# Mutating a minibinder against UPF0215 protein Calag_0002

Our target is the UPF0215 protein Calag_0002 from Caldisphaera.

Target sequence: MIIEKIIACDDGEVKKLGYGKTLVSCISYKEVWPENIKIGFVHTDGLDATSVLSYLIKTLANNEKSVVLFDSITIAGFNVISLPGIQKLTNLPSIVIYNYKPSIKNLLKALRPHFEDSYIRELALNQLKEIKKIETNRGVLYIVNRGVNKEEAIQLINSYQFYSTIPEPLRMSHIISSHLSKIINPYLP

Starting binder: HLTKKQLIKRVVEQVIAVIAMADPKLSKKRKKEIAKPVKKQLKGYSKRKLIFLKAVYEIALKN

The two are predicted to dock like this:
Amino acid sequence: MIIEKIIACDDGEVKKLGYGKTLVSCISYKEVWPENIKIGFVHTDGLDATSVLSYLIKTLANNEKSVVLFDSITIAGFNVISLPGIQKLTNLPSIVIYNYKPSIKNLLKALRPHFEDSYIRELALNQLKEIKKIETNRGVLYIVNRGVNKEEAIQLINSYQFYSTIPEPLRMSHIISSHLSKIINPYLP
Amino acid sequence: HLTKKQLIKRVVEQVIAVIAMADPKLSKKRKKEIAKPVKKQLKGYSKRKLIFLKAVYEIALKN
């Protein structure tokens, strides 16, 4: 697999009781070097994450072959990410990477009392039924992959474990999103 | 090289610019209302953190 960029996206903080907008950011890496950052805004607990993130990802990819990384199937509370939707809108593969095995049961239990549209969010959470335990050079991870196979995902992850089990583009996207959102989110409409 | 005070001033401007991206109806009065508590928050940050934030906001606002 020949890949020119890695694009990692995250939100930083989620307001309790999900009204308003939350800042999200995506960072691109070319080889081992950070390249560019794009920011956007999603509705906290909304349904617009797939659309907003796809726009940021497409812009950063700039028609170069890329792989997209996320650290969760949800962002900005329960704004769910559709990996098929990301692939359709960007024509790029993606990998969701957890350092623990998420519990679909616990996520459904947290989600159902709070959303009238819980069925749509539950369908997106069913993507976690495809989760795979993988062995990497720095330890065990749990992934959901689309558009790349398991072996390709392990090879890519191993190449970016600079400081931890979590690939560096994801670690950096979390740091950036966290620091930006702490300042920005209180003042978003 | 900027002083801490100059860094805070610049990062406040960048924060307001990012909020304006999300809120096209952001009034001049509201910008002033936001700038004050943001400035207070940034005074608590180290110079190194302010340099990091300034650099990140520059890249994010370029497009």

Every structure and outcome here is computed rather than measured.

## Val18Lys/Met21Ile/Ala22Phe

With these three first-helix mutations, computed binding drops sharply. In the parent, our starting binder, Val18 and Met21 cover target Ile39 and Phe41, while Ala22 makes a backbone hydrogen bond to target Lys21. The mutant cannot be placed reliably, so we can only suspect that lysine suits this hydrophobic patch poorly.

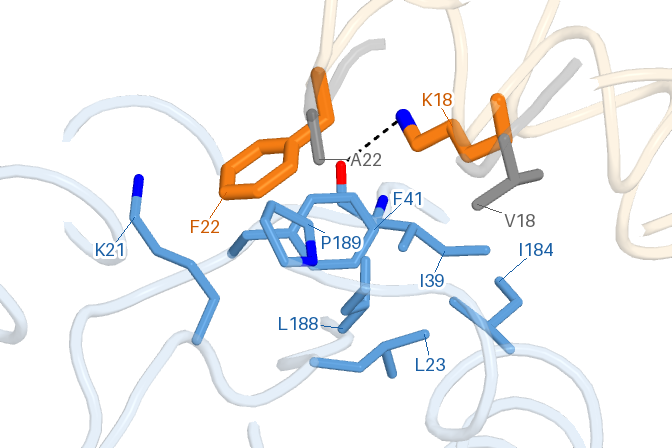
Val18Lys and Ala22Phe near target Lys21, Ile39 and Phe41, with old side chains gray, new ones orange and target residues blue. Here and below, any dashes link polar atoms that lie close in one sampled model; the text goes by what most predictions agree on, which may be fewer bonds.

## Asp23Tyr

This loop mutation is predicted to be deleterious. Aspartate rests against target Pro189, and tyrosine also reaches Lys21 and Leu188. But binder Val15 and Tyr57 both lose target Ile184, so the ring's extra contacts may come at the expense of central packing.

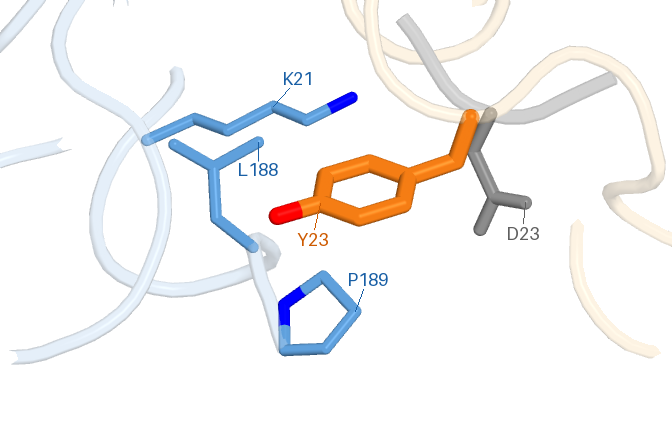
Asp23Tyr with target Lys21, Leu188 and Pro189.

## Val18Leu/Asp23Glu/Asn63Asp

Here we see a large predicted loss. Leu18 keeps target Ile39 and Ile184 but loses Phe41, Glu23 stays on target Pro189, and Asp63 gives up the hydrogen bond to target Lys38. Neighbouring first-helix contacts also disappear, perhaps because the longer leucine props that helix away.

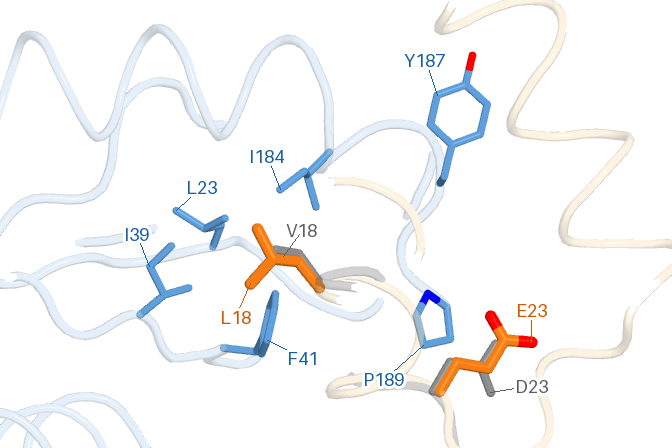
Val18Leu and Asp23Glu near target Ile39, Phe41, Ile184 and Pro189.

## Ile19Val

Trimming this first-helix residue is predicted to be neutral. Valine touches the same target residues as isoleucine, Ile184 and Tyr187, so the missing carbon seems to contribute little. We keep the parent.

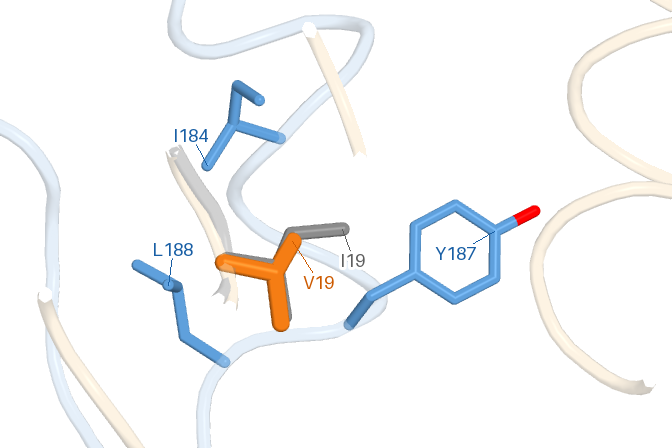
Ile19Val with target Ile184, Tyr187 and Leu188.

## Ala22Asp/Ala60Ile/Asn63Asp

Computed binding hardly moves. Asp22 and Asp63 replace hydrogen bonds with salt bridges to target Lys21 and Lys38, respectively, and Ile60 adds target Ile37. Meanwhile, binder Val15 and Ile19 lose target Ile184, which may cancel any benefit from pairing charges.

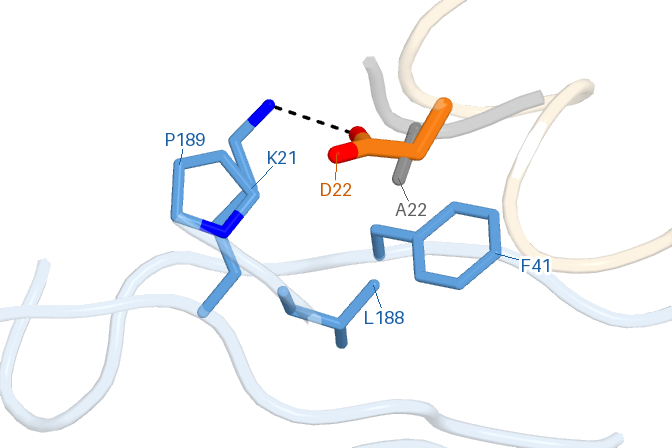
Ala22Asp with target Lys21, Phe41, Leu188 and Pro189.

## Val18Phe/Ile19Thr/Ile34Leu

The modelled interaction gets much weaker. Phe18, like leucine before it, loses target Phe41. The polar Thr19 loses target Ile184, while Leu34 stays on target Tyr187. Crowding at 18 and reduced hydrophobic cover at 19 are both plausible causes, and we cannot separate them.

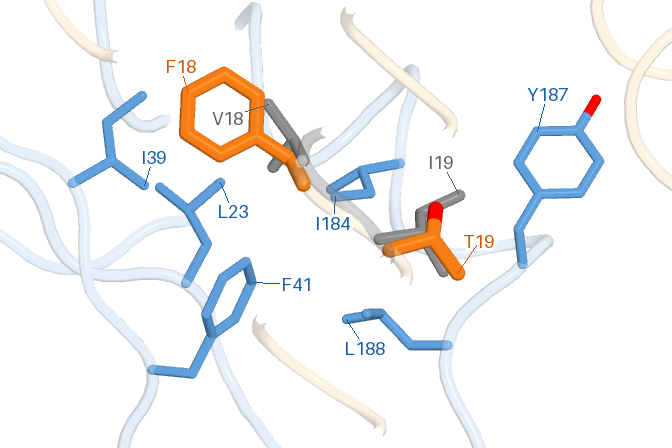
Val18Phe and Ile19Thr near target Ile39, Phe41, Ile184 and Tyr187.

## Val18Ala/Ile34Phe/Pro37Tyr

This mutant brings no clear predicted change, so the parent stays. Ala18 only grazes the patch that valine covers, and the two new rings on the second helix retain contact with target Tyr187. Shrinking residue 18 may be easier to accommodate than enlarging it, although the rings could be masking a cost.

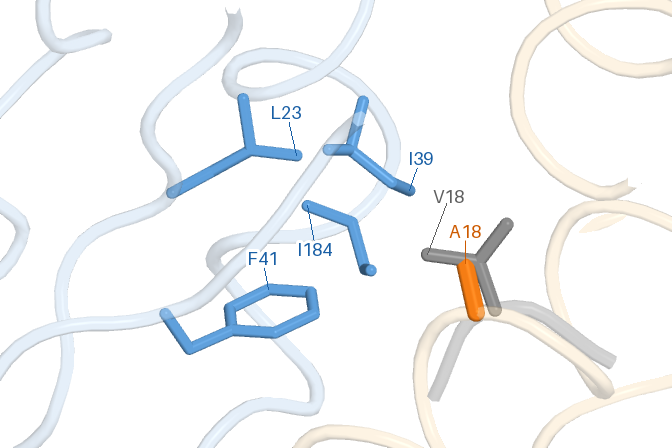
Val18Ala with target Leu23, Ile39, Phe41 and Ile184.

## Ile19Leu

Computed binding goes up. Leucine keeps target Ile184 and Tyr187 and adds Leu188, even as hydrogen bonds to target Lys21 and Lys38 drop out. Leucine has the same atoms as isoleucine but branches farther from the backbone, which probably fits this hydrophobic stretch better. This mutant becomes the parent.

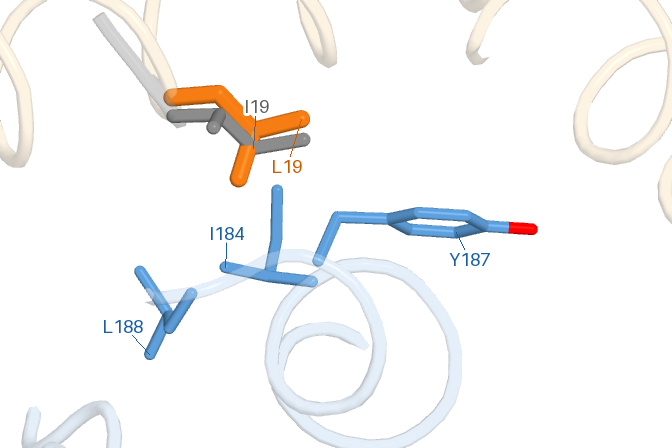
Ile19Leu with target Ile184, Tyr187 and Leu188.

## Pro37Val/Val38Asp/Lys49Val

Together these are predicted to be strongly deleterious. The binder shifts, positions 37 and 38 both leave target Tyr187, and Val49 loses target His179. Asp38 hydrogen-bonds to that histidine instead, but putting a charge where valine meets an aromatic ring may be what unseats the helices.

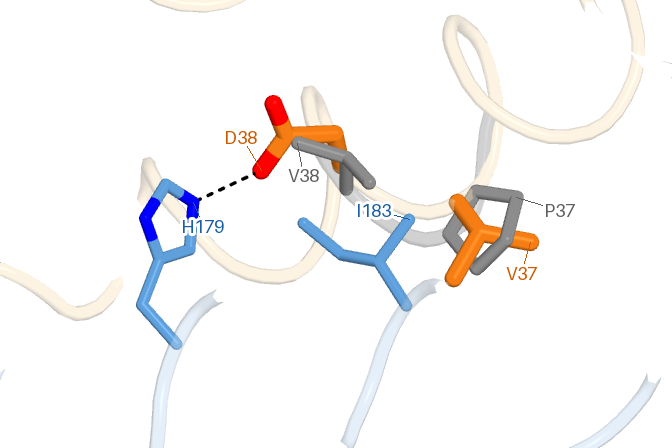
Val38Asp and Pro37Val with target His179 and Ile183, the old binder overlaid on the new pose.

## Ala22Leu/Phe52Ile/Tyr57Arg

Computed binding falls steeply, and the binder is displaced. Leu22 still touches target Phe41, but residue 52 moves from target Ile175 to Met172. Tyr57 lies against target Leu180, whereas arginine finds no lasting partner, suggesting that this third-helix site suits a ring better than a charge.

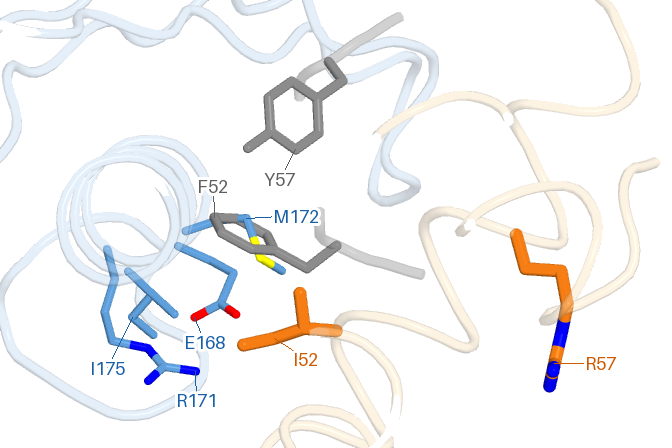
Phe52Ile and Tyr57Arg near target Met172 and Ile175, the old binder overlaid on the new pose.

## Ile34Val/Tyr45His/Leu53Tyr

The result is a predicted loss. Val34 keeps target Tyr187, but His45 gives up tyrosine's contact with target Ile183. Tyr53 presses on target His179, which leucine only brushes, while binder Lys49 and Phe52 lose their contacts. The larger ring may be crowding its third-helix neighbours.

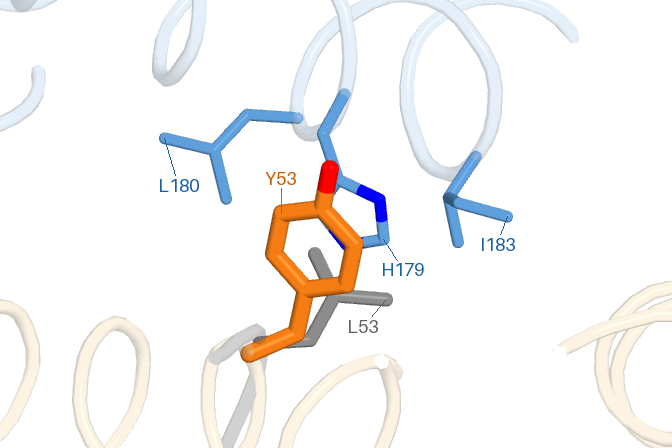
Leu53Tyr with target His179, Leu180 and Ile183.

## Ala22Arg

The modelled interaction weakens. Arginine keeps alanine's contact with target Phe41 but brings a positive charge close to target Lys21, and binder Leu19 loses target Leu188. Repulsion is a likely contributor, consistent with the earlier aspartate forming a salt bridge here.

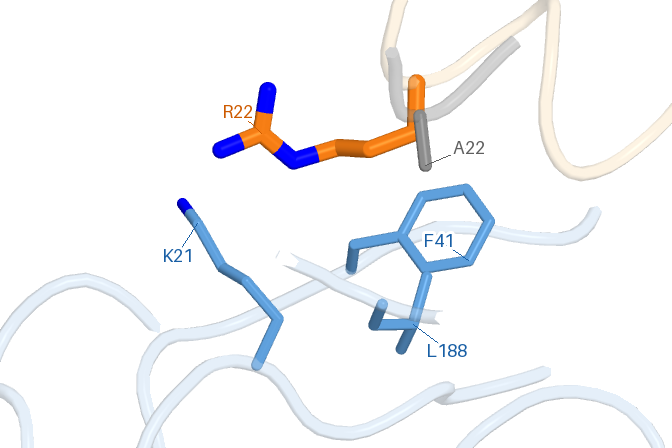
Ala22Arg with target Lys21, Phe41 and Leu188.

## Lys32Arg/Tyr57Phe/Lys62Arg

This combination gives a predicted gain. Residue 32 has no persistent target contact before or after, and Arg62 preserves a backbone hydrogen bond to target Lys38. Phe57 keeps target Leu180 and adds Ile184. Removing the hydroxyl may let the ring settle among these hydrophobic residues, though no mutant tests that alone. All three mutations pass into the new parent.

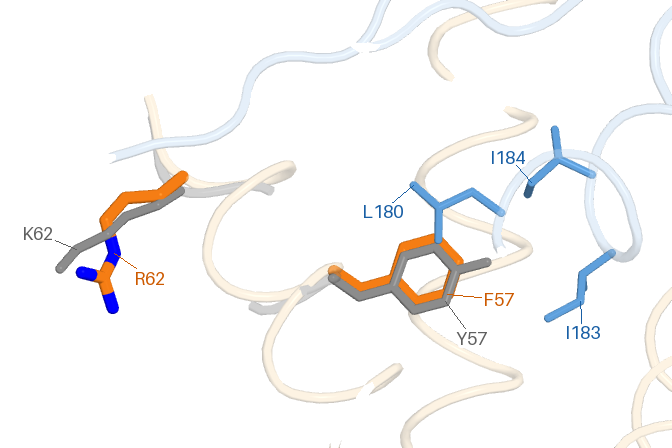
Tyr57Phe and Lys62Arg, with target Leu180, Ile183 and Ile184 drawn.

## Leu53Ile

Computed binding is essentially unchanged. Both isomers lie against target Ile183, and a few added contacts elsewhere bring no evident benefit. Branching seems to matter less here than at position 19, and we keep leucine.

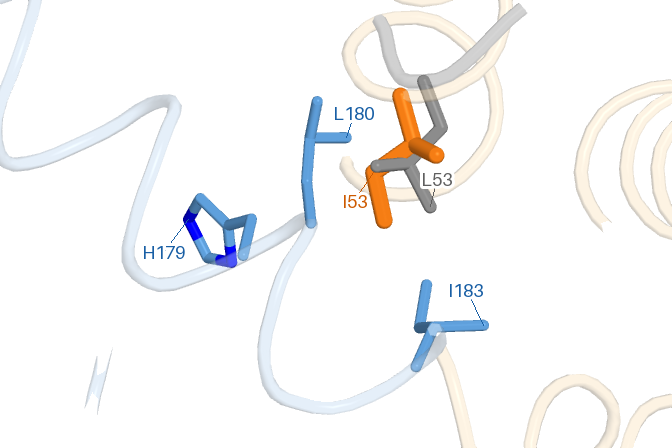
Leu53Ile with target His179, Leu180 and Ile183.

## Tyr45Ile

This loop substitution is predicted to be neutral. In the current parent, tyrosine only skims target Ile183, and isoleucine makes no consistent contact, so there is probably little to lose.

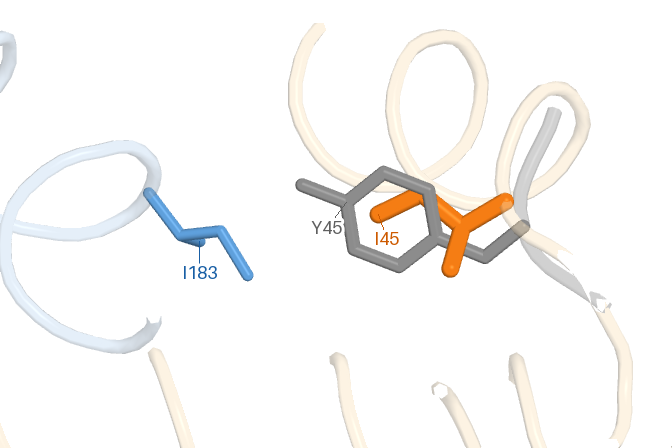
Tyr45Ile with target Ile183.

## Ala22Pro

The modelled interaction stays about as strong. Proline keeps target Phe41 but lacks the backbone hydrogen bond to target Lys21 that alanine makes in this parent. That bond appears dispensable, though proline offers no predicted advantage and alanine stays.

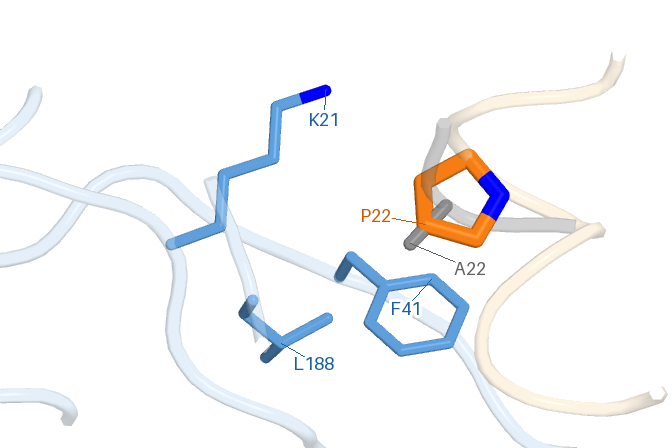
Ala22Pro with target Lys21, Phe41 and Leu188.

## Arg30Glu/Val38Ile/Gln41Val

Computed binding goes down with these second-helix mutations. Ile38 stays on target Tyr187, while Glu30 and Val41 lose faint contacts with target Tyr187 and with Lys182 and Ile183, respectively. Such small differences do not readily explain the outcome.

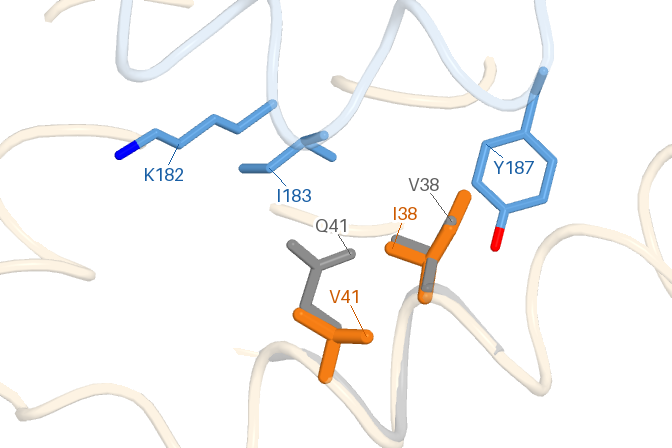
Val38Ile and Gln41Val with target Lys182, Ile183 and Tyr187.

## Leu42Phe

We see neither a predicted gain nor a loss. Phenylalanine on the second helix sits more firmly against target Ile183 than leucine does, but binder Lys49 loses target His179. The two changes may offset each other, and we keep the parent.

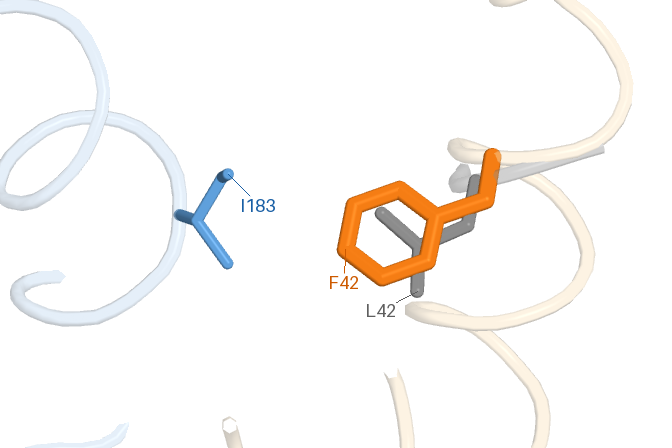
Leu42Phe with target Ile183.

## The design and its target

The best design carries Ile19Leu/Lys32Arg/Tyr57Phe/Lys62Arg. It has a confidently modelled interface and better computed binding than the start.

Final binder: HLTKKQLIKRVVEQVIAVLAMADPKLSKKRKREIAKPVKKQLKGYSKRKLIFLKAVFEIALRN

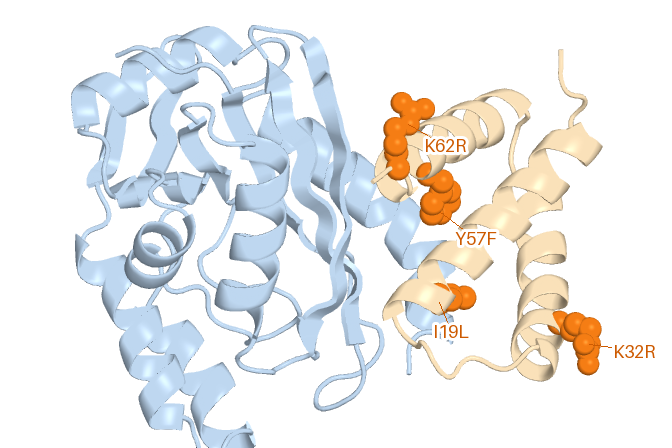
The final complex, with the target pale blue, the binder pale orange and side chains that differ from the start as orange spheres.

The predictions favor close hydrophobic packing across the target's strand residues Ile37, Ile39 and Phe41 and its helical face from Ile176 to Tyr187. On the binder's first helix, Val15, Val18 and Met21 cover this surface, with 18 apparently best kept compact. Leucine at 19, reaching target Leu188, is the one mutation with a predicted benefit on its own.

On the second helix, Ile34, Pro37 and Val38 meet target Tyr187, and uncharged side chains look safest there. On the third, the predictions favor aliphatic residues at 53 and an aromatic ring at 57, with phenylalanine in the best design. Val56, Ile59 and Ala60 also contact the target but are little explored.

The predictions argue against a positive charge at 22 beside target Lys21 and against tyrosine at 23. From combined mutations, they also warn less firmly against bulk at 18 and charges at 18, 38 or 57. Extra contacts at the rim, even salt bridges, bring no predicted gain in mutants that lose packing around target Ile184.